# Side-chain replacements in a minibinder against a FeoA-like protein

The target is the ferrous iron transporter FeoA-like domain-containing protein from Mycobacteriaceae.

Target sequence: MSASPPAAPFSLTQLKTGSSALIVGLSEDAPVEVTTRLRHLGFRAGNVVEARRRAPLRDPVMYRLLGYDMCLRANEACHVSVVAL

Starting binder sequence: SKSKEEKVKELSKIFEERLKEELKKLSEEDRALFLELLKNLVKIYVISLIKGNPEAIKDFKEGVRNVFDFMGKGFDLKLADRVIEEVVKKAQQ

Nothing here is measured in the lab: the structures are predicted, and each effect is computed from them.

## The binder's helix 3 and the target's helices

In round 1, when N53S/G63Y/F70D is introduced into the starting binder, predicted binding holds about steady. The binder, however, docks differently. Its F70 had rested against target R53, R54, A55, P60, M62 and C71, whereas D70 forms salt bridges with target R39 and R44. Binder Y63 lies against target V24, and position 53 loses a faint contact with target H40. The altered pose makes the replacements hard to judge individually, and the starting design remains the parent sequence.

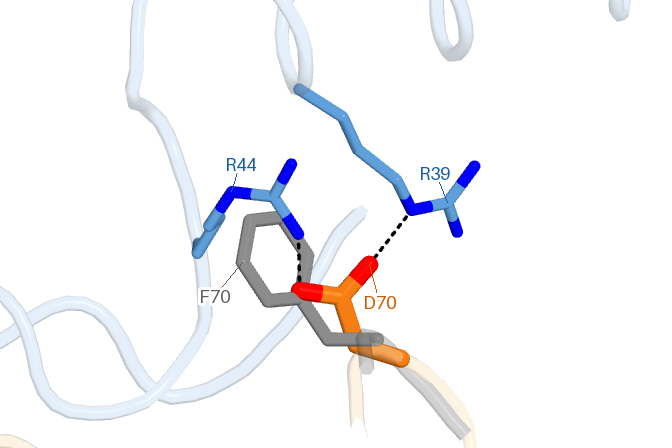
F70D near target R39 and R44, with the old binder laid onto the new pose, the old side chain gray, the new one orange and target residues blue. These views use one predicted model apiece and draw its polar contacts as dashes; some don't hold up in repeat predictions, and the text doesn't count them.

In round 2, G63R is likely an improvement. The binder's glycine only grazed target R37, while arginine reaches target L41 and forms a salt bridge with target E76. These gains appear to outweigh the nearby positive charge of R37 and a lost contact between binder I44 and target Y68. G63R enters the parent sequence.

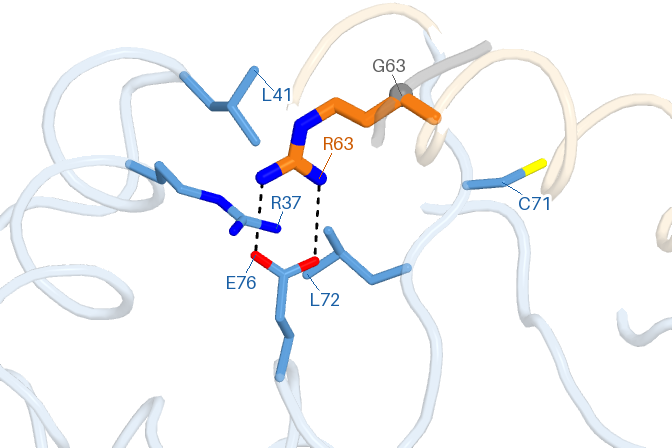
G63R with target R37, L41, C71, L72 and E76.

## The binder's helix 2 face

With I44A in round 3, the binder is predicted to hold the target far less firmly. Binder I44 had packed against target L41, and with alanine no reliable pose emerges. This parent sequence may depend on that hydrophobic contact, and it keeps the isoleucine.

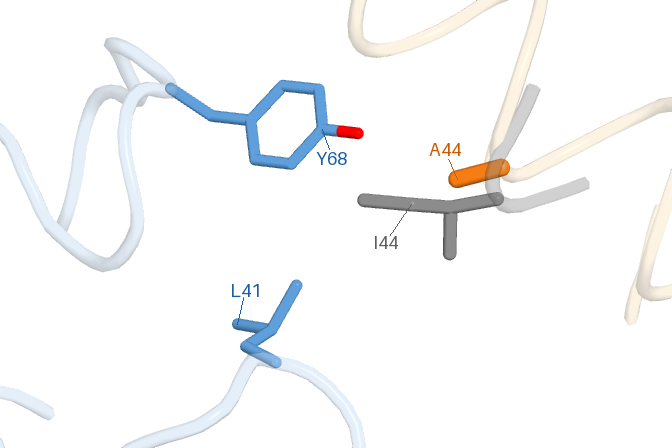
I44A with target L41 and Y68.

Once N40E is in the sequence in round 4, affinity is expected to be much lower. Binder N40 had lain against target Y68 and hydrogen-bonded to the backbone of target D69; the variant cannot be placed with confidence. Glutamate lacks the amide's hydrogen-bond donor and would bring negative charge toward D69, either of which could explain the loss. N40 stays.

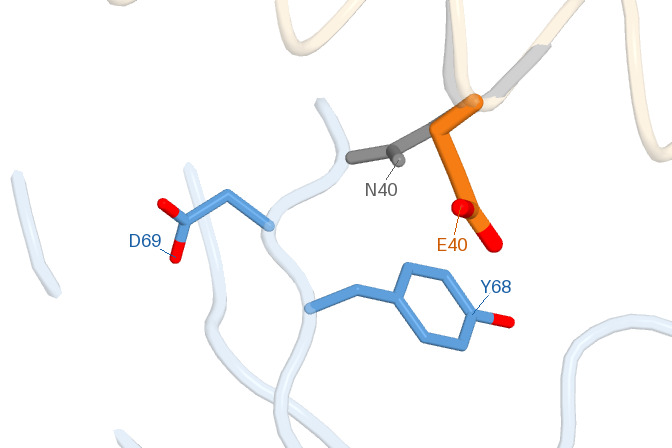
N40E laid onto the earlier pose, beside target Y68 and D69.

Round 5 concerns L33F, and predicted binding worsens sharply. Binder L33 had rested on target M62, and the variant has no dependable pose. A rigid aromatic ring may be too bulky for this spot on the target's strands, so leucine is retained.

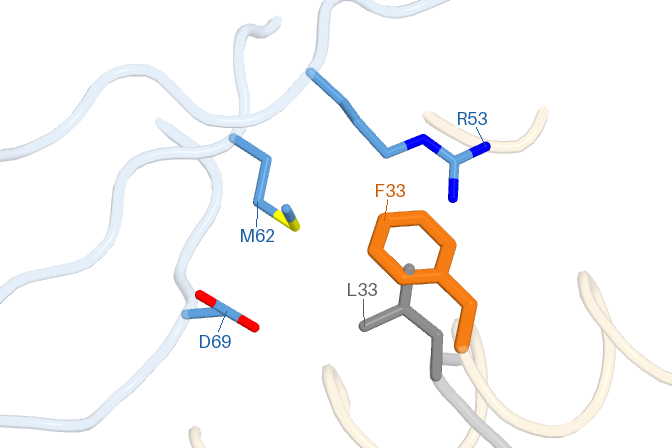
L33F with target R53, M62 and D69.

If S48L is made, as in round 6, the binder is predicted to bind better. Binder S48 had no lasting target contact, and leucine only brushes target H40. Nearby, however, binder I44 gains a backbone hydrogen bond to H40 and regains target Y68, while binder Y45 settles against H40. The benefit may therefore be indirect, through better seating of helix 2. S48L is carried forward.

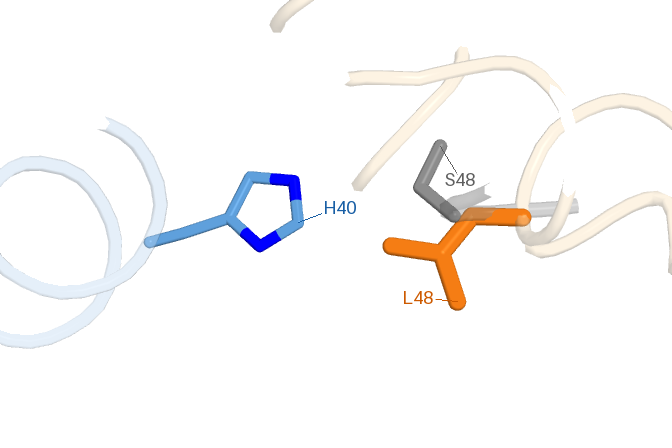
S48L beside target H40.

## Charged positions and their neighbours on both binder helices

When D59Q/R63W/N66A is introduced into the parent sequence in round 7, modelled binding declines steeply. The replacements remove the salt bridges from binder D59 to target R37 and from binder R63 to target E76, along with the hydrogen bond from binder N66 to target R73. No trustworthy pose remains. These polar contacts probably matter collectively, though no single replacement can be blamed, and none is kept.

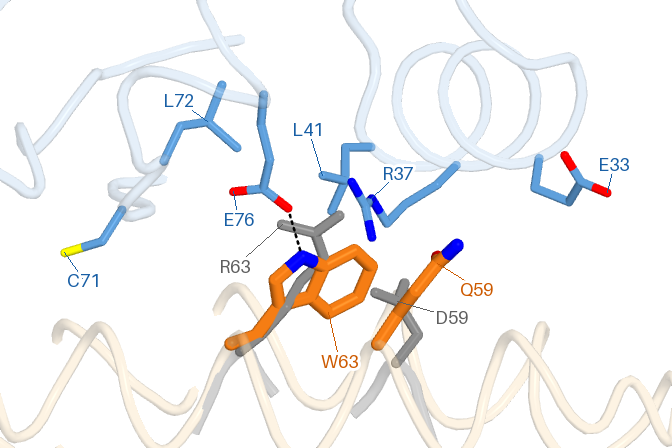
R63W and D59Q with target E33, R37, L41 and E76.

In round 8, E36R/I44A/I84A is likely a large improvement. Binder E36 had faced the like charge of target D69, and arginine turns this into a salt bridge, although it also approaches target R64. Binder A44 gives up packing against target H40, L41 and Y68 but keeps the backbone hydrogen bond to H40. Binder position 84 makes no sustained contact either way. Elsewhere, binder L41 takes over from binder L37 against target M70, and binder E62 loses a salt bridge to target R37.

I44A, so damaging in round 3, is accommodated here, perhaps because helix 2 now has other support. The gain cannot be assigned to any one replacement, and all three join the parent sequence.

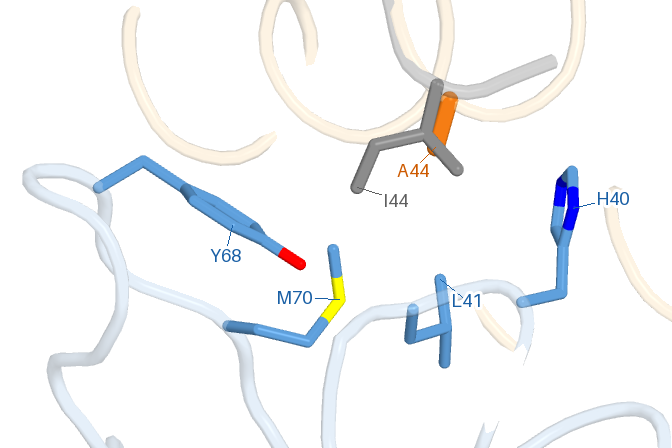
I44A with target H40, L41, Y68 and M70.

With R36M in round 9, the binder is predicted to hold the target about as firmly. Methionine packs against target D69 in place of the salt bridge and carries no charge to repel target R64. The salt bridge thus seems dispensable, and avoiding a negative charge here may matter more. The parent sequence keeps R36.

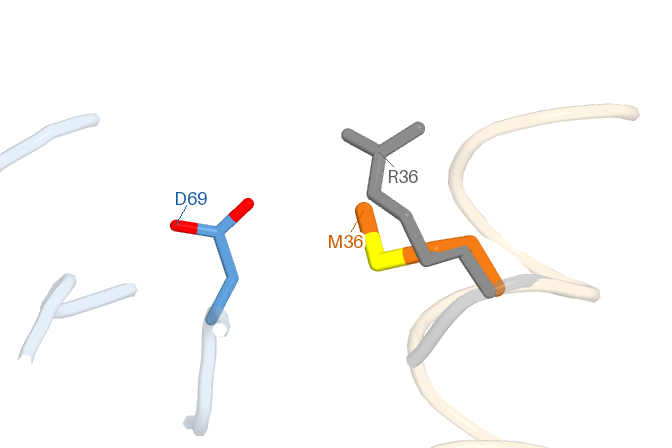
R36M beside target D69.

Once L41R/E55Y/R63Y is in the sequence in round 10, computed affinity is much lower. Binder position 41 leaves target M70 for target L41, and binder Y55 makes a new contact with target E33. Binder Y63 packs against target C71 and hydrogen-bonds to its backbone, but the salt bridge to target E76 is gone. Losing that pair or putting a charge among hydrophobic residues could each be costly. The set is discarded.

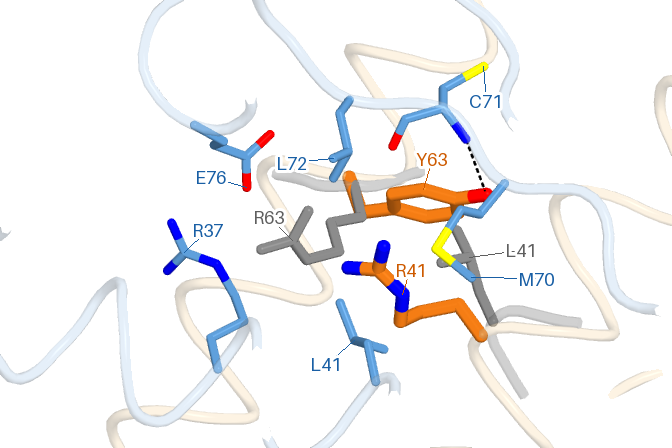
R63Y and L41R with target L41, M70, C71 and E76.

Round 11 examines A44I/D59E/N66Y, and predicted binding worsens greatly. Binder I44 touches target L41 again but loses the backbone hydrogen bond to target H40. Binder Y66 stays against target R73 without asparagine's hydrogen bond, and binder L37 and L41 lose target C71 and M70, respectively. New salt bridges from binder E59 and E62 to target R37 apparently fail to compensate. The parent sequence is unchanged.

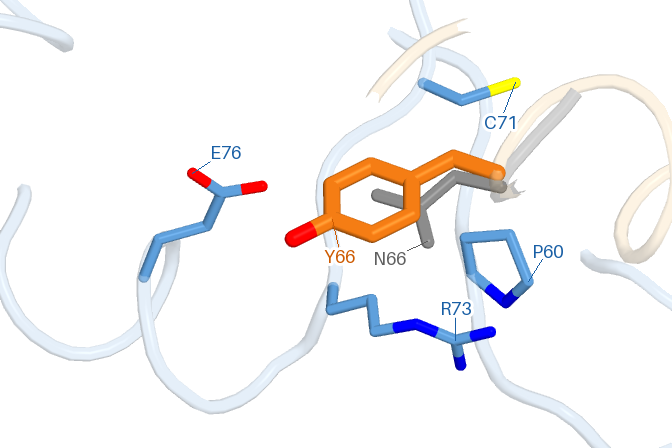
N66Y with target P60, C71, R73 and E76.

## In and around the target's strands

If F70D is made alone, as in round 12, the binder is expected to bind far worse. Binder F70 had filled the patch formed by target R53, R54, A55, P60, M62 and C71, and the variant finds no convincing pose. A short, charged aspartate presumably cannot supply that packing. The neutral result in round 1 involved other replacements and a different pose, so it does not show that this patch accepts aspartate. F70 stays.

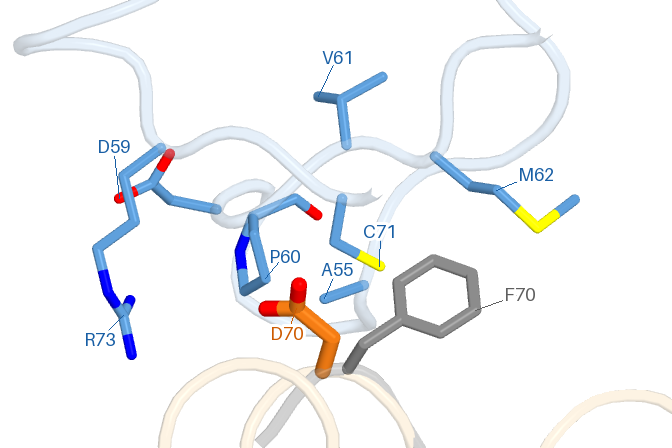
F70D laid onto the earlier pose, near target A55, P60, M62 and C71.

In round 13, L37F is likely a major setback. Phenylalanine keeps the leucine's contacts with target M62, D69 and C71 and adds target M70, so the contacts do not explain the decline. The ring may fit less comfortably despite touching more of the target. Binder L37 is retained.

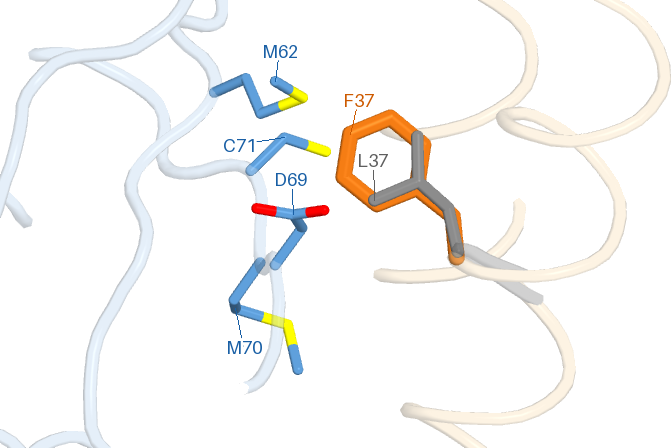
L37F with target M62, D69, M70 and C71.

With R63P in round 14, the modelled binder holds the target less firmly. Proline rests against target R37 but gives up target L41 and the salt bridge to target E76. Binder L33 also loses target M62, and binder A44 its hydrogen bond to target H40. Besides removing a charge pair, proline may distort helix 3 and shift the interface. R63 stays.

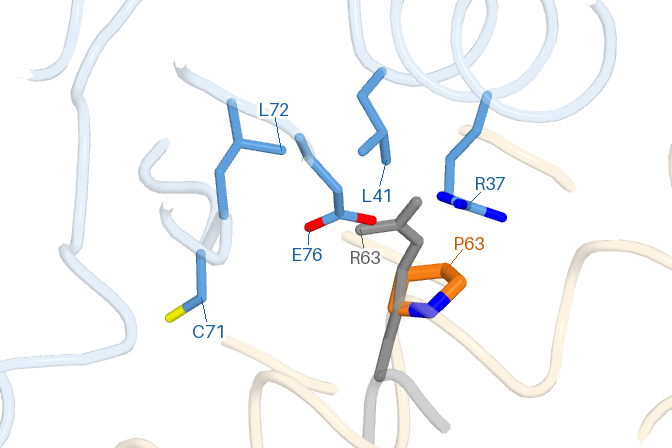
R63P with target R37, L41 and E76.

Once F70W is in the sequence in round 15, predicted affinity is far lower. Tryptophan gains target V61 but loses target R53 and A55, and the salt bridge from binder D30 moves from target R53 to R54. The larger ring seems to sit differently, suggesting that this patch is selective for shape even among aromatics. The replacement is dropped.

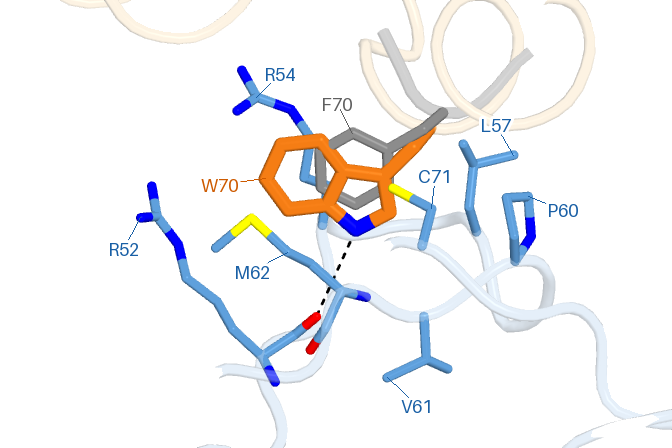
F70W with target R54, P60, V61, M62 and C71.

Round 16 concerns N40Y, and computed binding worsens markedly. Tyrosine lies against target Y68 and D69 but loses the hydrogen bond to the D69 backbone. Binder K43 gains a hydrogen bond to target Y68, while binder L41 loses target M70. Together with N40E, this suggests that the position calls for a small amide able to bond to the strand. N40 is kept.

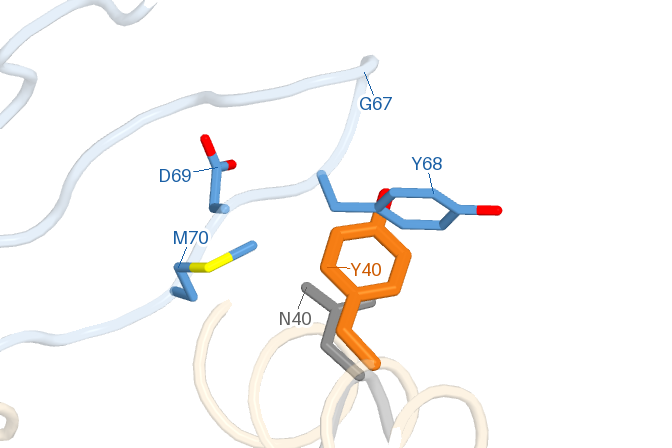
N40Y with target G67, Y68, D69 and M70.

## The whole interface

The best design is the parent sequence from round 8, carrying E36R/I44A/S48L/G63R/I84A. It is predicted to bind far better than the starting binder, with a confidently modelled interface.

Final binder sequence: SKSKEEKVKELSKIFEERLKEELKKLSEEDRALFLRLLKNLVKAYVILLIKGNPEAIKDFKERVRNVFDFMGKGFDLKLADRVAEEVVKKAQQ

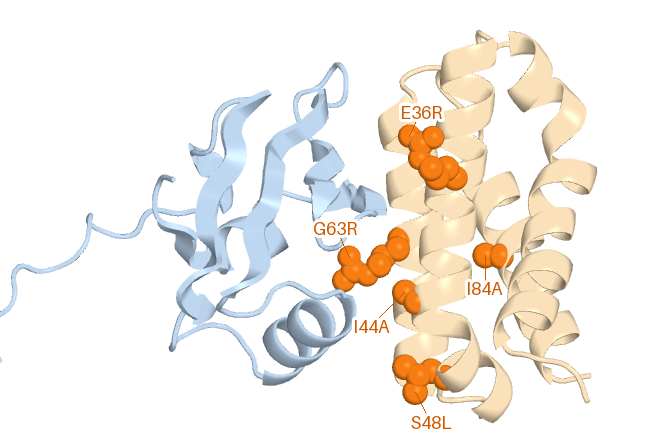
The final complex, with the target pale blue, the binder pale orange and side chains that differ from the start as orange spheres.

Against the target's strands, the predictions favor closely sized hydrophobic side chains: phenylalanine at binder position 70, and leucines at 33 and 37 over target M62. They also favor asparagine at binder position 40, bonded to the backbone of target D69, and arginine at 63, paired with target E76. Binder position 36 accepts arginine or methionine. Leucine at 48 seems to help seat helix 2 against target H40, while the preferred size at 44 depends on the surrounding sequence.

The favored design also places binder L41 on target M70, binder D30 by target R53, binder D59 on target R37, and binder N66 and D69 at target R73, though none of these is tested alone. The predictions argue against larger rings at binder positions 33, 37 and 70, acidic residues at 40 and 70, tyrosine at 40, proline at 63, and removing several polar contacts from helix 3 at once.